Researcher: The target is an HPr family phosphocarrier protein from Niallia circulans, or one domain of it: MSIYSSSRDKEERTRLIFKEFRINKSTGFARAAVELVRVSCKFNSVISLGYHGKTVNLNSHDSPDTILKVMILEIESESPFLISVHGMDEQNALNDITFRLRKFS

The starting antibody Fv is: VH: QVQLQETGGGLVQPGASMKLSCKASGFKLDFYFTYWVRQRPGQGLEWVAWIISMFNAIDYNDKVKGRATITRDTSSNTAYLQMSSLTSEDTAVYYCARGTSPMDYWGQGTTVTVSS VL: DIVLTQTPLTLPVSPGQRATISCRASQSVNDGVDDYLQWYQQKPGQPPKLLVYWASRLESGVPARFSGSGSGTDFTLTIHPVEPEDFATYFCQQRYNYQITFGGGTKLEIK

Where does it sit?

Modeller: Across strands carrying Phe18, Lys19, Glu20 and Leu82, reaching the His52 loop and the Arg102 helix. Residues labelled heavy or light are the antibody's, the rest are the target's, and numbering runs sequentially along each chain. All structures and outcomes here are computed predictions, not measurements.

Researcher: Heavy Met54 lies against Gly50, Gly53 and Thr55, heavy Phe55 covers a patch including Phe18 and Leu82, and heavy Ser101's backbone hydrogen-bonds to Glu20. How do heavy Met54Ser, Phe55His and Ser101Gly together change binding?

Modeller: They erode predicted binding, and no reliable pose emerges. Smaller or more polar side chains may cover that patch poorly.

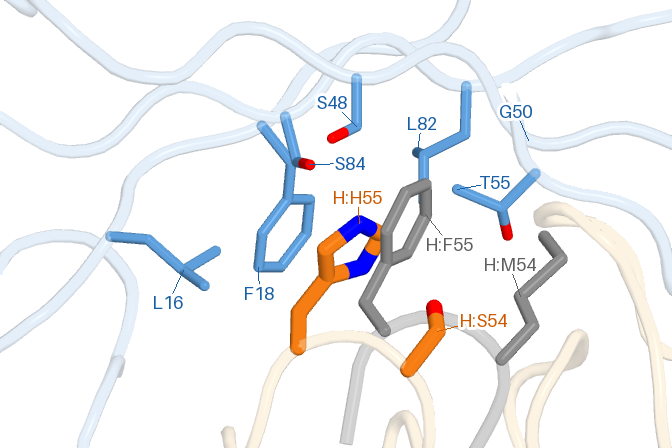
Heavy Phe55His and Met54Ser near target Phe18, Gly50 and Leu82, with old side chains gray, new ones orange and target residues blue. Throughout, dashed lines are the polar contacts of just the one model drawn; the text follows the consensus of the predictions, so the two can differ.

Researcher: Light Asp31 forms a salt bridge with Lys19, and light Tyr98 rests on Phe18. If I introduce light Asp31Glu and Tyr98Val, does binding go down?

Modeller: Yes, it's predicted to drop sharply, leaving the pose uncertain. The charge survives, so the longer acid or the lost ring could be responsible.

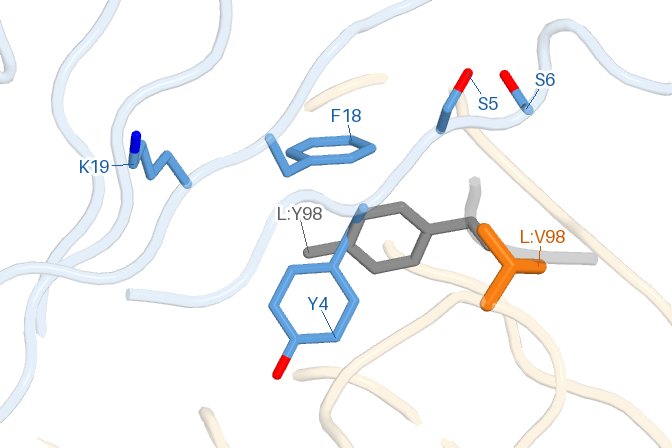
Light Tyr98Val near target Tyr4, Phe18 and Lys19.

Researcher: Heavy Trp50 and heavy Phe55 both touch Phe18. Is binding impaired by heavy Trp50Asn with Phe55Val?

Modeller: Yes, severely in the model, which finds no dependable pose. Removing both rings probably strips hydrophobic cover from Phe18.

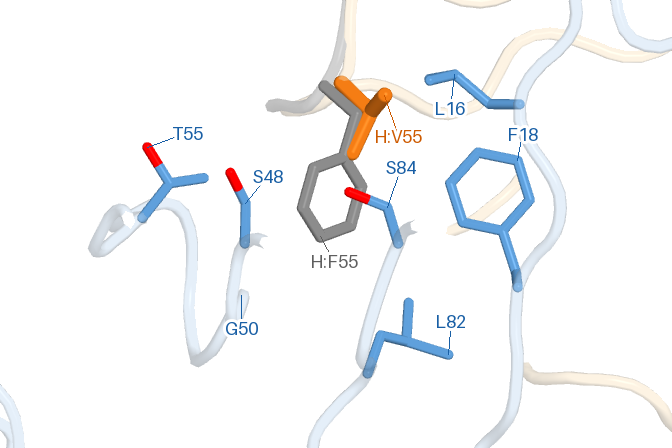
Heavy Phe55Val, overlaid on the earlier design's pose, near target Phe18 and Leu82.

Researcher: Still at those Phe18 contacts, what do heavy Phe55Met and light Tyr98Asn do?

Modeller: They greatly weaken predicted binding, and placement is unclear. Methionine is hydrophobic but may not replace a flat ring, though either swap could be responsible.

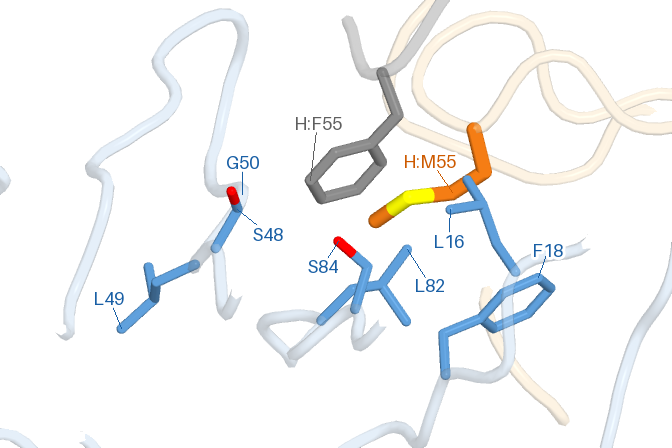
Heavy Phe55Met near target Phe18, Leu49 and Leu82.

Researcher: Heavy Trp50 meets Phe18, and heavy Ala57 meets Leu16. Does binding fall with heavy Trp50Tyr and Ala57Leu?

Modeller: Yes, steeply in the prediction, with no settled pose. Tyrosine may cover too little, or leucine may crowd the site.

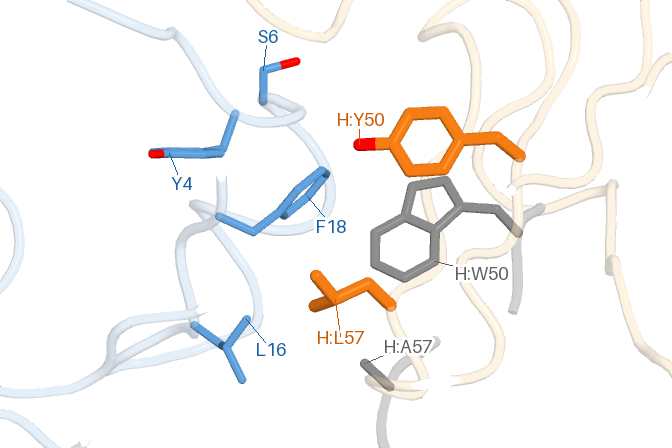
Heavy Ala57Leu and Trp50Tyr near target Leu16 and Phe18.

Researcher: Light Asp34 pairs with Lys19 and Arg102, while light Tyr36 hydrogen-bonds to Lys19. Do light Asp34Tyr and Tyr36Leu impair binding?

Modeller: Yes, predicted binding is impaired and the pose is doubtful. Those positive residues plausibly miss their acidic partner.

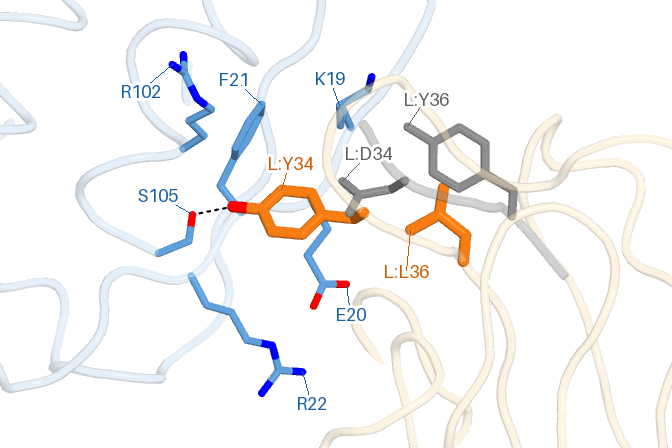
Light Asp34Tyr and Tyr36Leu near target Lys19 and Arg102.

Researcher: Heavy Met54 covers Gly50 and Gly53, heavy Asp59 has no steady contact, and light Val33 touches Thr98 and Arg102. How do heavy Met54Glu, heavy Asp59Thr and light Val33Gln affect binding?

Modeller: They badly erode it in the model, and no trustworthy pose remains. Making two nonpolar contacts polar may be costly.

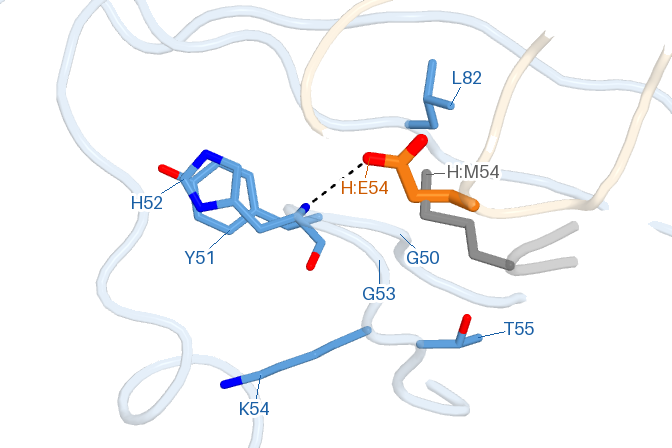
Heavy Met54Glu near target Gly50, Gly53 and Thr55.

Researcher: Heavy Phe33 sits on Phe18 and Leu82, and light Val33 on the helix. With heavy Phe33Leu and light Val33Thr, does binding go down?

Modeller: Yes, it's predicted to drop, with the pose unresolved. Both swaps may thin the hydrophobic packing.

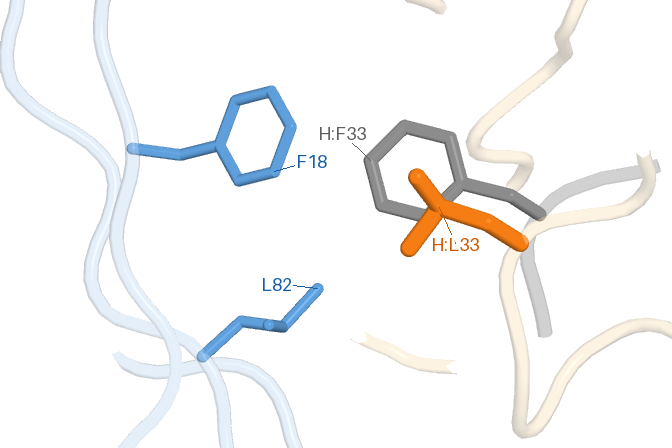
Heavy Phe33Leu near target Phe18 and Leu82.

Researcher: Heavy Asp30 grazes Gly53, heavy Phe55 covers its patch, and heavy Ile58 touches Ile3. Is binding impaired by heavy Asp30Pro, Phe55Tyr and Ile58Leu?

Modeller: Yes, greatly in the prediction, with no convincing pose. The added hydroxyl might not fit, or proline might distort its loop.

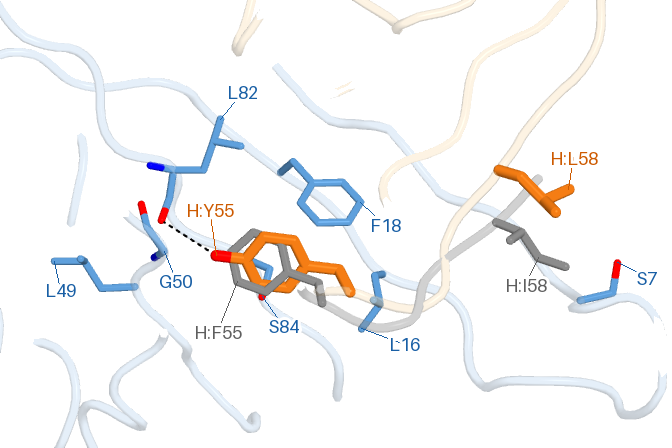
Heavy Phe55Tyr and Ile58Leu near target Leu16, Phe18 and Leu82.

Researcher: What about heavy Asp30Ser, beside Gly53, with light Asp34Asn, at the bridges to Lys19 and Arg102?

Modeller: Predicted binding weakens and the pose is uncertain. Asparagine keeps the shape without the charge, hinting that charge matters, though the other swap may contribute.

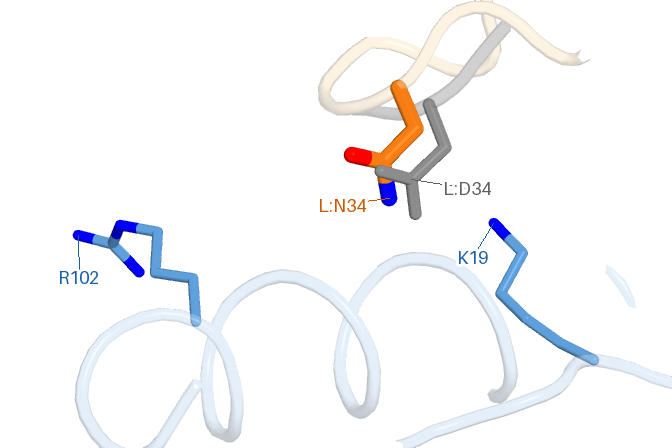
Light Asp34Asn near target Lys19 and Arg102.

Researcher: Heavy Phe31 touches His52 and Gly53, light Tyr53 in the framework has no steady contact, and light Asn97 brushes Arg15. Does binding drop with heavy Phe31Trp, light Tyr53Trp and light Asn97Thr?

Modeller: No, it's predicted to rise, and this becomes the running best. Heavy Trp31 rests on His52, light Trp53 grazes Glu20, and light Thr97 makes no lasting contact. Light Asp34 gains packing against Lys19. Larger rings may fill out the rim, but no swap is isolated.

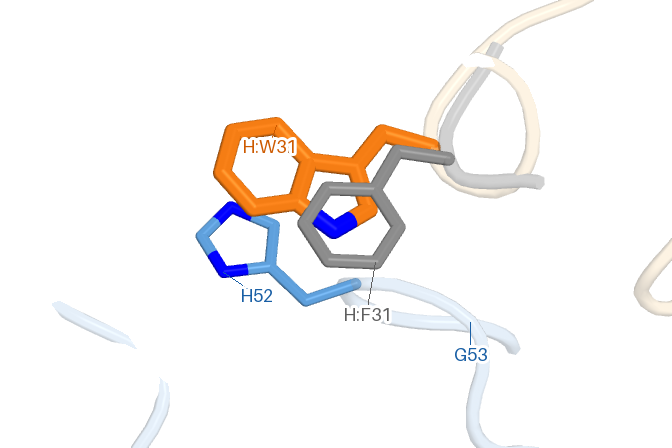
Heavy Phe31Trp near target His52 and Gly53.

Researcher: In that design, heavy Phe33 touches Phe18 and Leu82. Light Tyr98 touches Ile17 and Phe18, hydrogen-bonding to the latter's backbone. Do heavy Phe33Pro and light Tyr98Phe impair binding?

Modeller: No, predicted binding is about preserved, so the running best stays. The pose shifts: heavy Pro33 keeps only Leu82, while light Phe98 loses the hydrogen bond but adds Ser2 and Tyr4. Gains and losses may cancel.

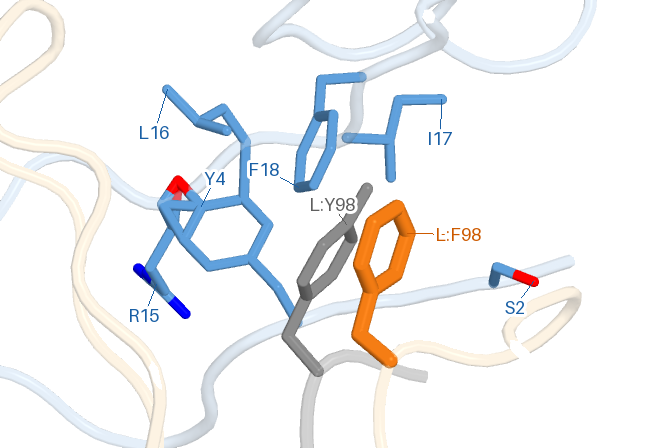
Light Tyr98Phe near target Ser2, Tyr4, Ile17 and Phe18.

Researcher: Light Tyr36 now only skims Phe18 and Lys19, and light Gln99 has no steady contact. How do light Tyr36Phe and Gln99Pro change binding?

Modeller: They boost predicted binding, and both carry forward. The pose moves, with light Phe36 against Ile3 and Lys19, heavy Phe33 reaching Tyr4, and light Tyr98 leaving Phe18. Dropping the hydroxyl may ease packing, while light Pro99, still without steady contact, may stiffen its loop.

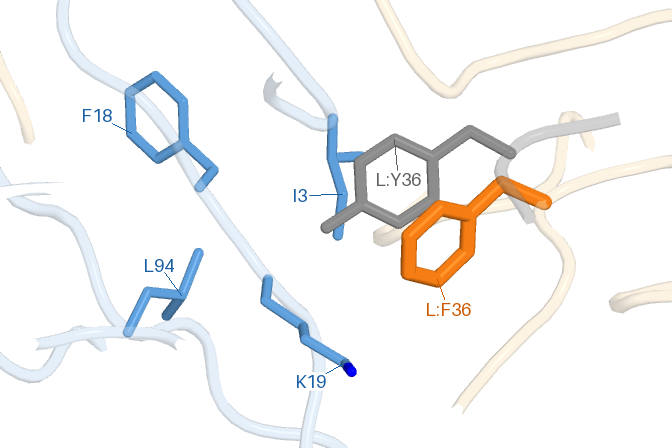
Light Tyr36Phe near target Ile3, Phe18 and Lys19.

Researcher: Heavy Phe33 now spans Tyr4, Phe18 and Leu82, while heavy Tyr35 has no stable contact. If I introduce heavy Phe33Ser and Tyr35Ile, does binding go down?

Modeller: Yes, it plunges in the model. Neither new residue holds the target, and heavy Phe55 loses Phe18 and Ser48. The hydrophobic cluster probably loosens.

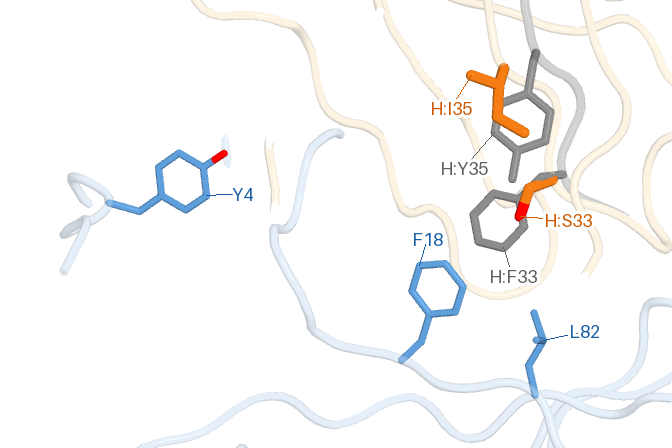
Heavy Phe33Ser and Tyr35Ile near target Tyr4, Phe18 and Leu82.

Researcher: Heavy Ile52 touches Phe18, and light Arg95 lies against Tyr4. Is binding impaired by heavy Ile52Asn with light Arg95Asn?

Modeller: Not at all; predicted binding is enhanced, giving a new running best. Heavy Asn52 just brushes Leu82, and light Asn95 makes a backbone hydrogen bond to Ser2. That bond may help, but several contacts vanish elsewhere, so the gain isn't well explained.

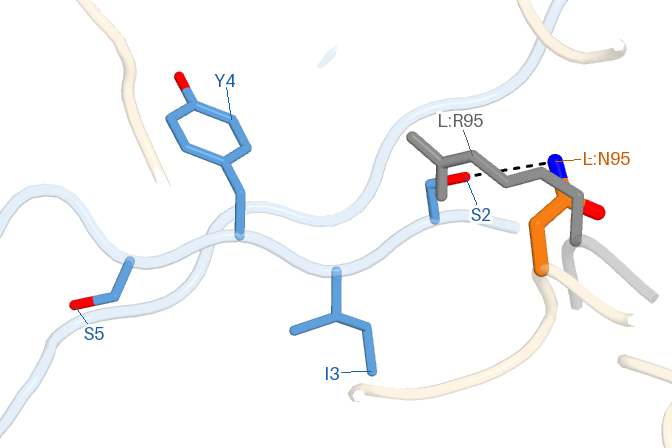
Light Arg95Asn near target Ser2, Ile3 and Tyr4.

Researcher: Heavy Phe33 touches Phe18 and Leu82. Heavy Thr100 hydrogen-bonds to Glu20 and meets Pro80 and Leu82, while light Phe36 contacts Met1 and Lys19. What do heavy Phe33Ile, heavy Thr100Val and light Phe36Tyr do?

Modeller: They sharply erode predicted binding. Heavy Ile33 loses Leu82, heavy Val100 loses the hydrogen bond, and light Tyr36 loses Met1. Heavy Phe55 also leaves Phe18, suggesting a disturbed cluster.

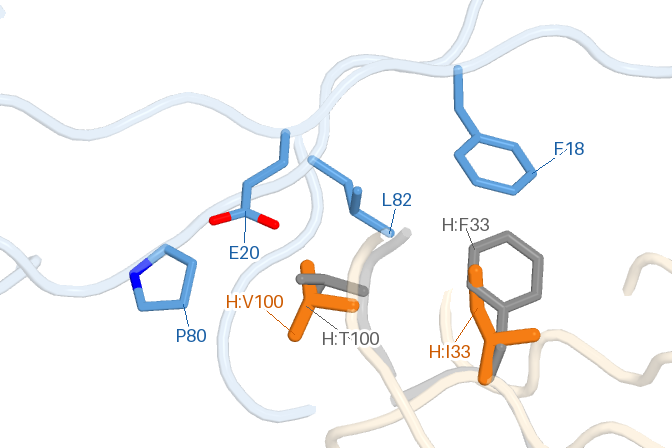
Heavy Thr100Val and Phe33Ile near target Phe18, Glu20, Pro80 and Leu82.

Researcher: With just heavy Thr100Val and light Phe36Tyr, at the same Glu20, Met1 and Lys19 contacts, does binding go down?

Modeller: Yes, it's predicted to drop, though less, implying that heavy Phe33Ile added harm. Light Tyr36 hydrogen-bonds to Met1's backbone, but heavy Val100 cannot hydrogen-bond to Glu20, and heavy Asp59 loses a salt bridge to Arg15. Those losses may outweigh the new bond.

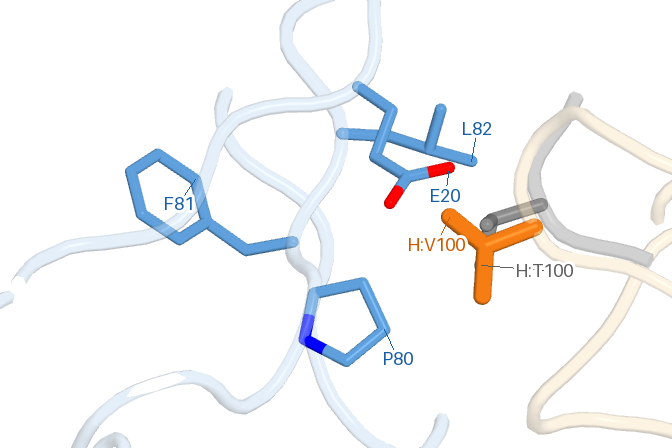
Heavy Thr100Val near target Glu20, Pro80 and Leu82.

Researcher: Which design is best overall?

Modeller: The one carrying heavy Phe31Trp and Ile52Asn with light Tyr36Phe, Tyr53Trp, Arg95Asn, Asn97Thr and Gln99Pro. It has a confident modelled interface and far better predicted binding than the start: VH: QVQLQETGGGLVQPGASMKLSCKASGFKLDWYFTYWVRQRPGQGLEWVAWINSMFNAIDYNDKVKGRATITRDTSSNTAYLQMSSLTSEDTAVYYCARGTSPMDYWGQGTTVTVSS VL: DIVLTQTPLTLPVSPGQRATISCRASQSVNDGVDDFLQWYQQKPGQPPKLLVWWASRLESGVPARFSGSGSGTDFTLTIHPVEPEDFATYFCQQNYTYPITFGGGTKLEIK

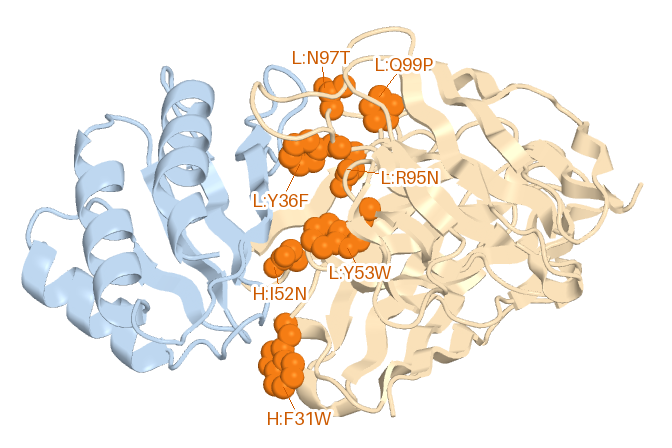
The final complex, with the target pale blue, the binder pale orange and side chains that differ from the start as orange spheres.

Researcher: So what does this target want?

Modeller: The predictions favor hydrophobic cover over Phe18 and Leu82 from heavy Phe33 and heavy Phe55, flanked by heavy Trp50 on Tyr4 and heavy Met54 on Gly50. Lys19 suits the acids light Asp31 and light Asp34, with light Phe36 alongside, while Glu20 suits a small hydrogen-bonding partner like heavy Thr100. At the rim, they favor heavy Trp31 on His52, light Trp53 on Arg22 and light Val33 on the helix.

They argue against replacing heavy Phe55, neutralizing light Asp34 or making the nonpolar contacts polar. Since the swaps came in groups, each single-position preference remains an inference.